We start with an 86-residue minibinder sitting against its target, a VOC domain-containing protein.

Here is the target: MTAPAYNTMAWFQVGTDDPDAARRFYGRLFGWSFAADPGGDGRYDLVSYPGAELPSGGVFDTGGREPGHAIFCVVVEDVAAICAETELAGGQVVVPPTTRPSGLVFADLRDPAGNLFGVFSPPPAP

And here is the starting design: GGNYTKEEKEEARRGLSEKEKREIRRRVEAFAEKLRRELREVAKESSKKREDPGIPNRDMVEAWWEASERLSDFYDGLVMEAARRN

Predicted starting complex, target first:
């Protein structure tokens, strides 16, 4: 019942052009469960681990418009600092820090091999 | 309520009876179900945008983080309330 520790993967996303197959695969292997939104287009299913109260990731239907992907988002204390370190460490800032109305800050990065992933930081505690 | 140290929360949890633990689990599950419903709505609305689907879904991450904080605060509140009664 605790928020993820800083510098850990907080959310993941699997992109696929066959969400039915992905659900069957991950459900069979790991016992993950999926909450589809039957009132929408069914393009983003929420993934829950066995016994968890809240989902931990999503399965996104790419509609065949892009290759499949498996990406994650890391929670960090300071997105701007991480972006600066990313450039020094051989990575690339793809989308620079953006603050949302909630106070959360997001950026998108590539590691040195070109893998895309996200980072975010919550606002400081009051 | 109020802010409590990690040690105070742990002490309160250790003092709970099995009956209190079961009641807290029941209430937490009910609240979690509400939060899961809200997250499904965010998933529905965010998927309609179709902006660069290769980037992590920021609407989902934001809603999920907020739900996680609300659930944690809800749980801690129930634990501390029960501890005050003991």
């Amino acid at each position: 019942m605790t928020a993820p520790a800083y510098n850990t993967m907080a959310w993941f996303q699997v992109g696929t052009d066959d969400p039915d197959a992905a659900r069957r695969f991950y459900g069979r292997l790991f016992g993950w469960s999926f909450a589809a939104d039957p009132g929408g287009d069914g393009r983003y299913d929420l993934v829950s681990y066995p016994g968890a109260e809240l989902p931990s990731g999503g399965v996104f239907d790419t509609g065949g418009r892009e290759p499949g992907h498996a990406i994650f988002c890391v929670v960090v204390e300071d997105v701007a600092a991480i972006c600066a370190e990313t450039e020094l460490a051989g990575g690339q800032v793809v989308v620079p820090p953006t603050t949302r109305p909630s106070g959360l800050v997001f950026a998108d990065l590539r590691d040195p091999a070109g893998n895309l992933f996200g980072v975010f930081s919550p606002p400081p505690a009051p | 309520g109020g802010n409590y140290t990690k040690e105070e929360k742990e002490e309160a949890r250790r003092g709970l009876s099995e009956k209190e633990k079961r009641e807290i689990r029941r209430r937490v599950e009910a609240f979690a179900e509400k939060l899961r419903r809200e997250l499904r709505e965010v998933a529905k609305e965010s998927s309609k945008k179709r902006e660069d689907p290769g980037i992590p879904n920021r609407d989902m991450v934001e809603a999920w983080w907020e739900a996680s904080e609300r659930l944690s605060d809800f749980y801690d509140g129930l634990v501390m309330e029960a501890a005050r009664r003991n």

The binder's second helix runs past target Tyr44, Leu46 and Glu53. A loop then reaches toward target Gln13 and Ile71, and the third helix lies across strands bearing target Trp11, Phe106 and Phe120. Every structure and binding outcome we discuss is computed, not measured.

## Trial 1

We begin with p.Ile55Val/p.Asn57Ile/p.Trp64Tyr, predicted to leave complex formation about where it starts. Binder positions 57 and 64 lose hydrogen bonds, and Val55 falls short of target Asp108, but Ile57 settles against target Trp11, Ile71 and Cys73. New packing may offset the losses. We keep the starting design.

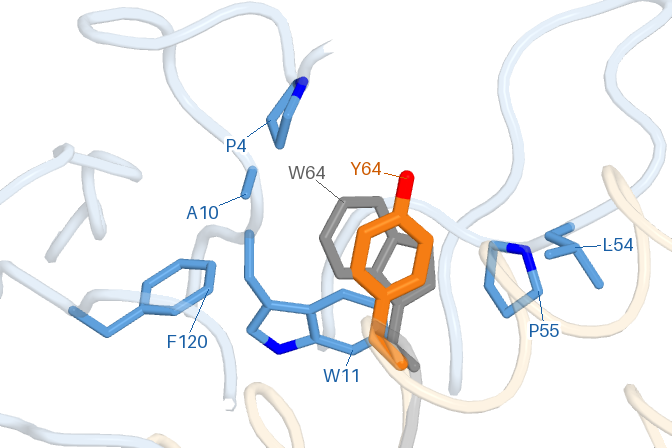
Here is p.Trp64Tyr, old side chain gray and new orange, with target residues including Trp11, Leu54 and Pro55 in blue. The close-ups each come from a single predicted structure, whose polar contacts are dashed; a bond that most other predictions lack is treated as absent in the text.

## Trial 2

Computed against the starting design, p.Arg50Met is strongly negative for binding. The loop arginine forms a salt bridge with target Asp41, whereas methionine finds no steady partner. The binder also shifts, losing contacts elsewhere, so the cost may go beyond that bridge.

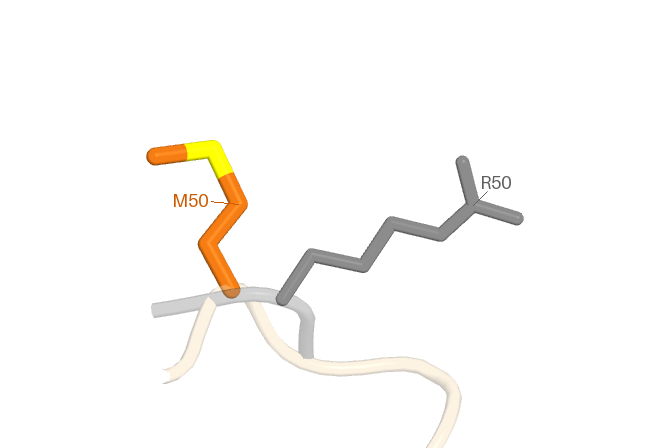
We see p.Arg50Met with the old binder laid onto the new pose and no target residue near enough to draw.

## Trial 3

The predicted outcome for p.Glu62Tyr, again compared with the start, is a large loss. On the third helix, Glu62 pairs with target Arg100 and hydrogen-bonds to target Ser102. Tyrosine trades these for contacts around target Phe120 and Pro122, and the pose moves. Extra nonpolar surface apparently cannot replace that polar fit.

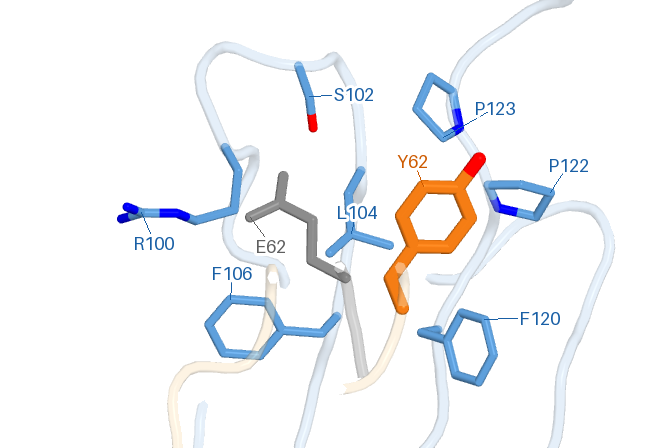
This is p.Glu62Tyr among target Arg100, Ser102, Phe120 and Pro122.

## Trial 4

If you make p.Arg36Asn/p.Ser47Val/p.Trp64Asp, predicted binding drops sharply. The binder cannot be placed reliably, so we have only the old contacts to consult. Binder Arg36 hydrogen-bonds to the backbone of target Glu53, Ser47 meets target Arg43, and Trp64 covers target Pro4, Ala10 and Trp11. A charge on that nonpolar patch could be costly, but we cannot separate the changes.

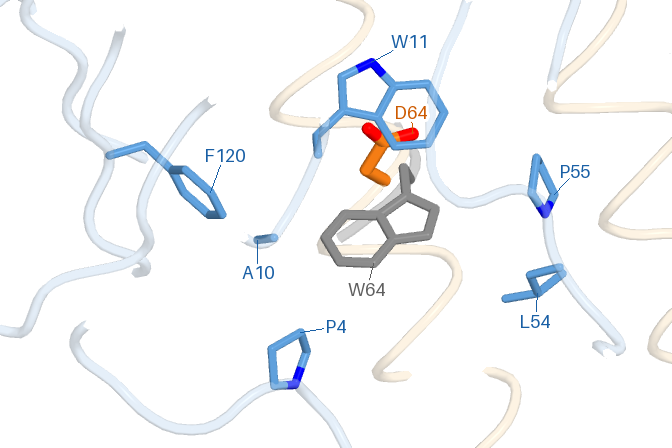
Laid onto the earlier pose, p.Trp64Asp appears beside target Pro4, Ala10 and Trp11.

## Trial 5

The change p.Ser47Arg is expected to disfavor complex formation. On the second helix, serine rests against target Arg43; arginine reaches further, adding salt bridges to target Asp37 and Asp41. These attractive-looking contacts do not explain the loss.

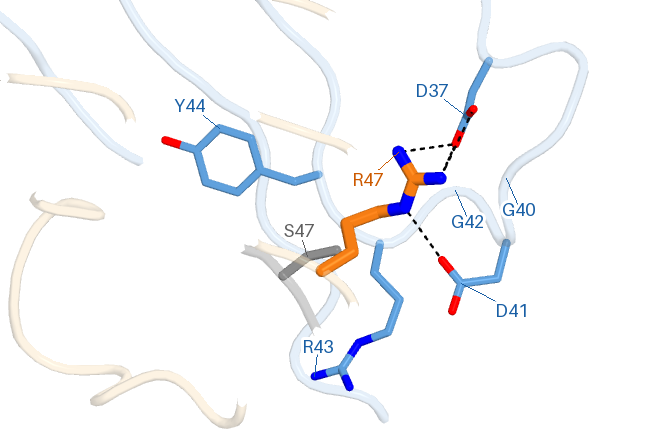
Here p.Ser47Arg faces target Asp37, Asp41 and Arg43.

## Trial 6

Computed against the start, p.Arg50Asp/p.Pro56Leu/p.Leu71Ile is roughly flat for binding. Binder Leu56 extends beyond target Ile71 to Gln13, Cys73 and Phe106, while binder position 71 releases target Leu54. The bridge to target Asp41 disappears again, so it seems dispensable here, perhaps offset by the leucine. The start remains the best design so far.

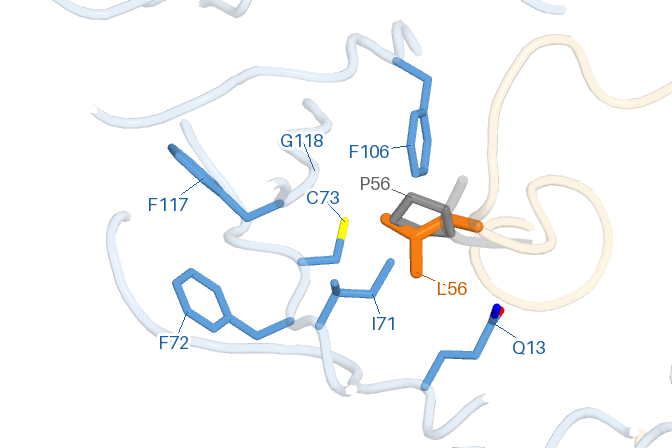
We see p.Pro56Leu beside target Gln13, Ile71, Cys73 and Phe106.

## Trial 7

For p.Arg58Trp, the predicted binding outcome against the start is a gain. At the beginning of the third helix, arginine touches target Phe106 and forms a salt bridge with target Asp108. Tryptophan keeps both partners, now hydrogen-bonding to the aspartate, and spreads over target Cys73, Gly118, Val119 and Phe120. Its broad ring plausibly covers this nonpolar surface while its NH satisfies the acid at the edge. We carry this change forward.

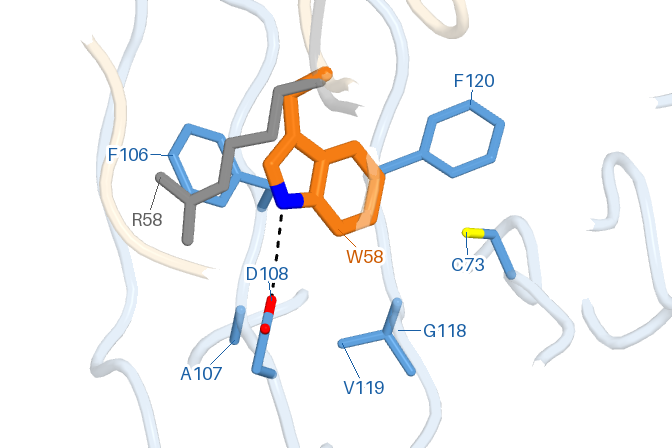
This is p.Arg58Trp with target Cys73, Phe106, Asp108 and Phe120.

## Trial 8

Add p.Ala32Leu/p.Leu39Pro/p.Arg40Gln to that design, and modelled binding falls steeply. Binder Leu32 gains target Leu54, position 39 loses target Pro55, and position 40 moves from target Ala35 to Pro38. Proline lacks the backbone NH a helix needs and may disturb the second helix, though it is not tested alone.

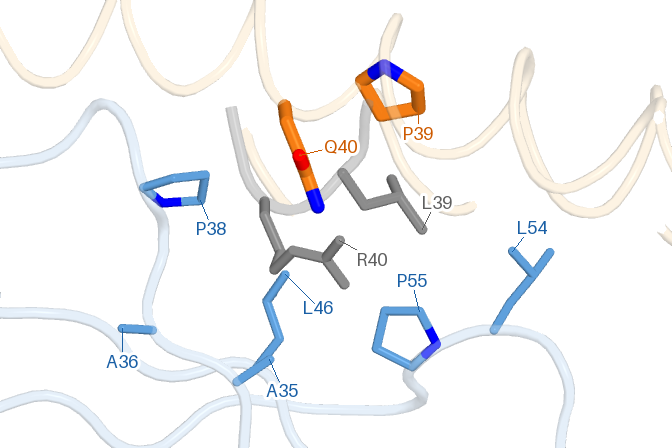
Here p.Leu39Pro/p.Arg40Gln lies near target Ala35, Pro38 and Pro55.

## Trial 9

The change p.Glu66Leu is predicted to leave complex formation essentially unaffected. This third-helix glutamate has no steady partner, and leucine only grazes target Ser102 and Pro123, probably burying too little to matter. We keep glutamate.

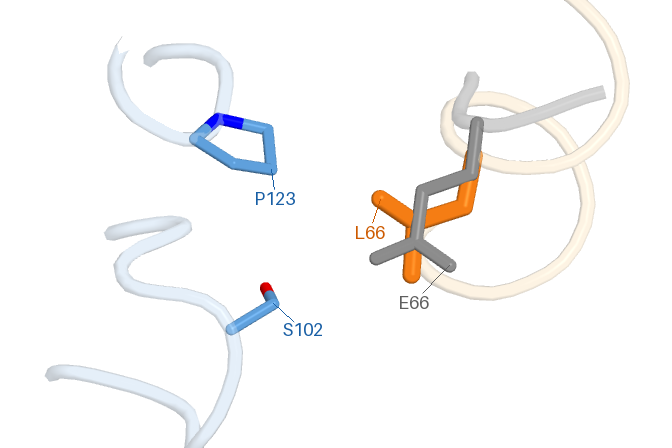
We see p.Glu66Leu near target Ser102 and Pro123.

## Trial 10

Computed against the best design so far, p.Arg40Ala comes out about level. On the second helix, arginine leans on target Ala35, while alanine just brushes target Leu46. The long side chain seems to contribute little, but the change is not adopted.

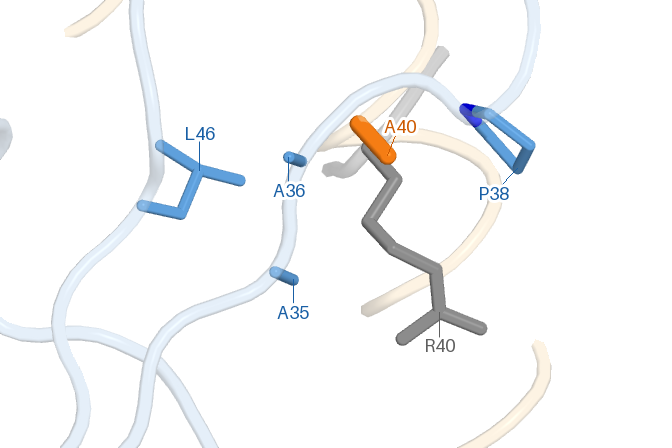
This is p.Arg40Ala beside target Ala35 and Leu46.

## Trial 11

The predicted outcome for p.Ala67Glu, against the same design, is a wash. Either side chain merely skims target Leu54, suggesting that this third-helix site is exposed enough to tolerate a charge. Alanine stays.

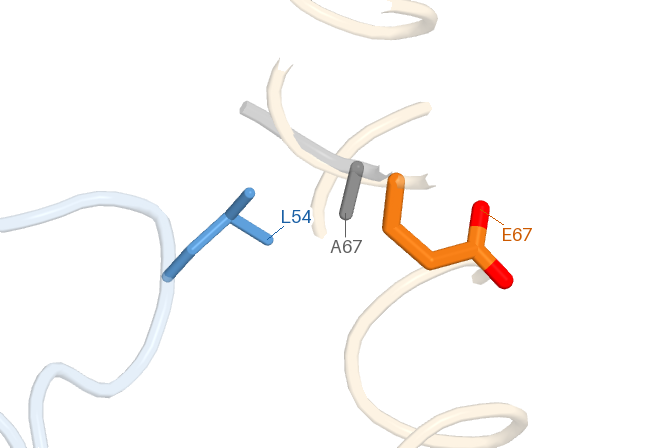
Here p.Ala67Glu appears with target Leu54.

## Trial 12

If you make p.Gly54Ala, expected binding more or less stays put. The loop glycine lightly touches target Val95 and Asp108; alanine meets target His69 instead, while contacts with target Met1 slip elsewhere. The methyl group seems tolerated without net benefit, and we retain glycine.

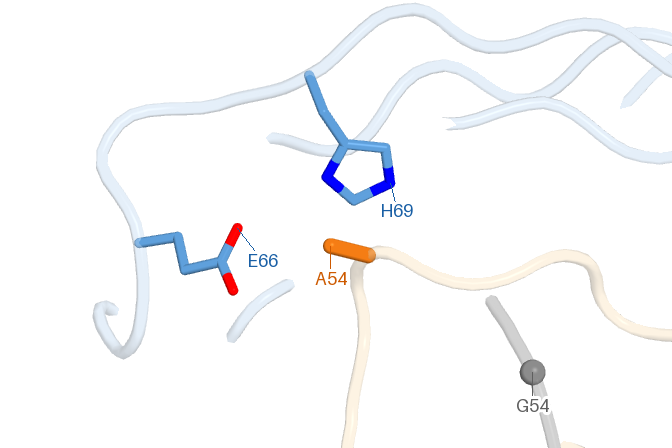
With the old binder laid onto the new pose, p.Gly54Ala appears near target Glu66 and His69.

## Trial 13

Together, p.Glu41Arg/p.Lys44Arg/p.Arg50Met are predicted to favor complex formation over the best design so far. Where binder Lys44 simply touches target Asp37, Arg44 forms salt bridges with target Asp37 and Asp41. Binder Arg41 makes only glancing contact, but a more positive helix may suit this acidic loop.

Binder Met50 lies against target Tyr44 and Phe60, and its backbone hydrogen-bonds to target Arg65. Recall that this change alone fares badly in the starting design. Here, however, the arginine it replaces has already lost its salt bridge, so context probably matters. We carry all three forward without crediting any single one.

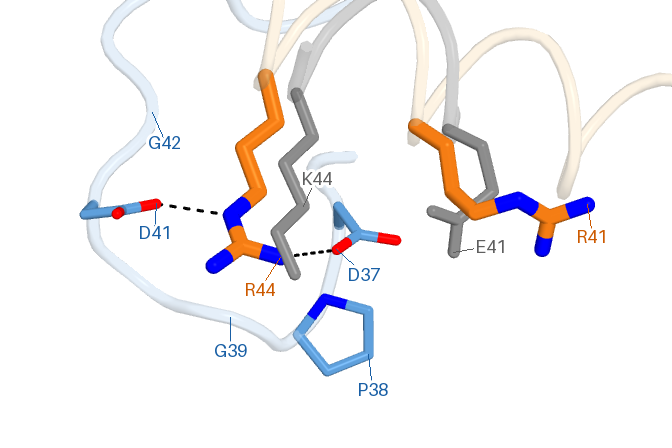
We see p.Glu41Arg/p.Lys44Arg beside target Asp37, Gly39 and Asp41.

## Trial 14

Computed against this updated design, p.Met60Glu/p.Glu62Gln/p.Glu69Met is strongly negative for binding, and no trustworthy arrangement emerges. Beforehand, binder Met60 nestles among target Trp11, Tyr44 and Leu46, Glu62 pairs with target Arg100, and Glu69 touches target Met1. Burying an acid and neutralizing a salt-bridge partner are both plausible causes.

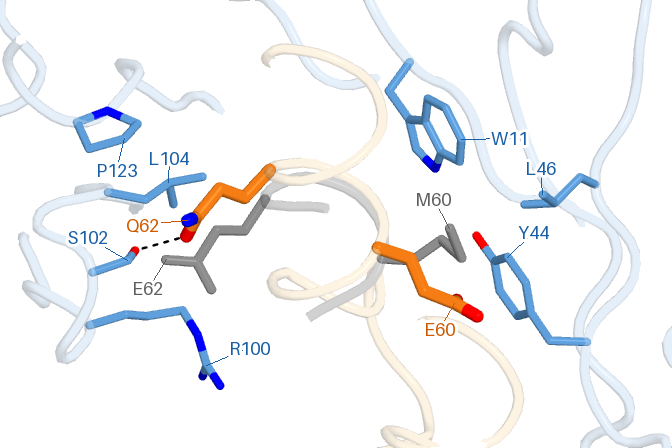
This is p.Met60Glu/p.Glu62Gln with target Trp11, Tyr44, Leu46 and Arg100.

## Trial 15

For p.Ala43Phe, the modelled outcome against the best design so far is a loss. Alanine fits against target Tyr44 and Leu46. Phenylalanine reaches additional residues, but neighboring binder Arg44 loses its bridge to target Asp41. The bulk may keep the second helix from seating closely.

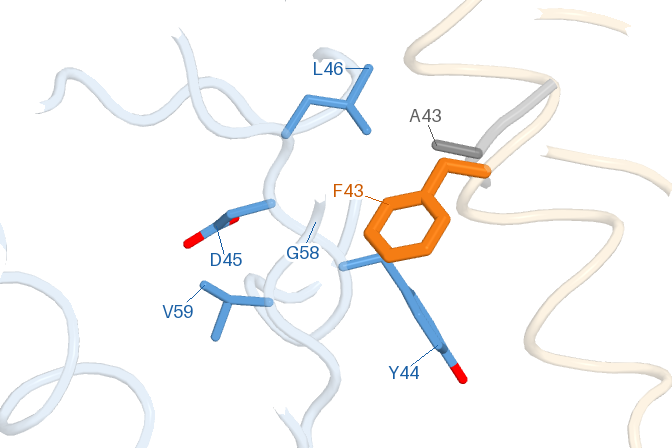
Here p.Ala43Phe meets target Tyr44, Leu46 and Val59.

## Trial 16

Make p.Ile55Phe, and predicted binding hardly moves. This loop position keeps its backbone hydrogen bond to target Gln13 and its contact with target Leu116. The ring adds target Val94 and Asp108, perhaps balanced by contacts lost elsewhere. We keep isoleucine.

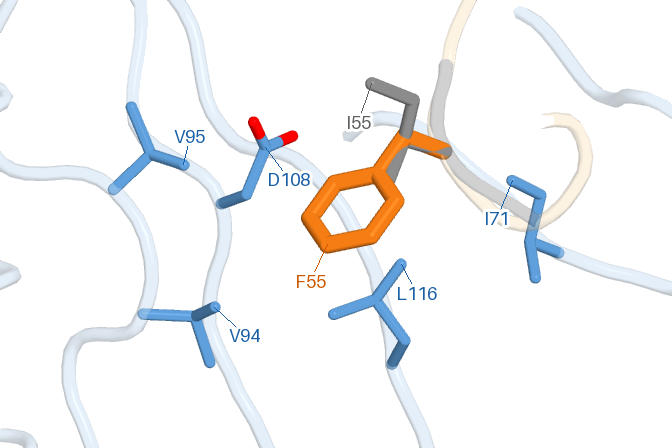
We see p.Ile55Phe among target Val94, Asp108 and Leu116.

## Trial 17

The combination p.Arg44Ala/p.Glu51Phe/p.Glu62Lys is expected to strongly disfavor complex formation, and the binder's placement becomes uncertain. Alanine cannot keep the bridges to target Asp37 and Asp41, and lysine would put a positive charge beside target Arg100. Binder Glu51 meets target Arg65 through a backbone hydrogen bond, making its replacement harder to interpret. Poor charge matching is a reasonable guess.

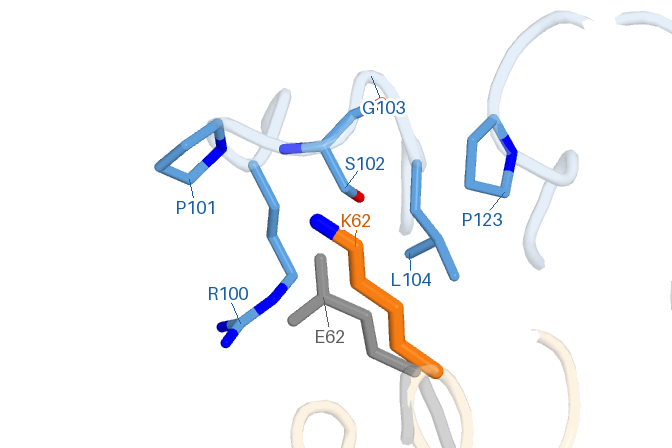
Laid onto the earlier pose, p.Glu62Lys appears beside target Arg100, Ser102 and Leu104.

## What the target wants

The overall best design comes from trial 13 and carries p.Glu41Arg/p.Lys44Arg/p.Arg50Met/p.Arg58Trp. It is predicted to bind far better than the start, with a confidently modelled interface.

Here is its sequence: GGNYTKEEKEEARRGLSEKEKREIRRRVEAFAEKLRRELRRVARESSKKMEDPGIPNWDMVEAWWEASERLSDFYDGLVMEAARRN

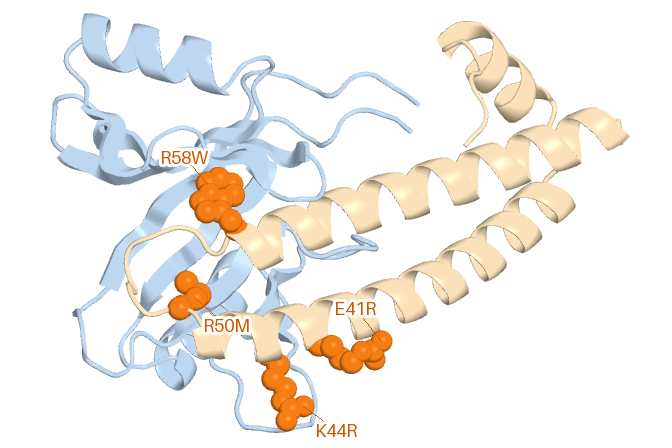
The whole complex shows the target in pale blue and the binder in pale orange, with side chains that differ from the start as orange spheres.

The predictions favor a third helix that lays nonpolar side chains across the target's strands. Tryptophan at binder position 58 is the only gain traced to a single change. Binder Met60, Val61, Trp64 and Trp65 complete that face, although their individual contributions are untested.

Around it, they favor matched charges: glutamate at binder position 62 facing target Arg100 and, on evidence from combined changes, arginine at 44 facing target Asp37 and Asp41. Methionine at binder position 50 appears suitable only in some surroundings, while the changes tried at 54, 55, 66 and 67 make little difference.

They argue against bulk at binder position 43, arginine at 47 and giving up the acid at 62. More tentatively, they advise keeping proline out of the second helix and acids away from binder positions 60 and 64.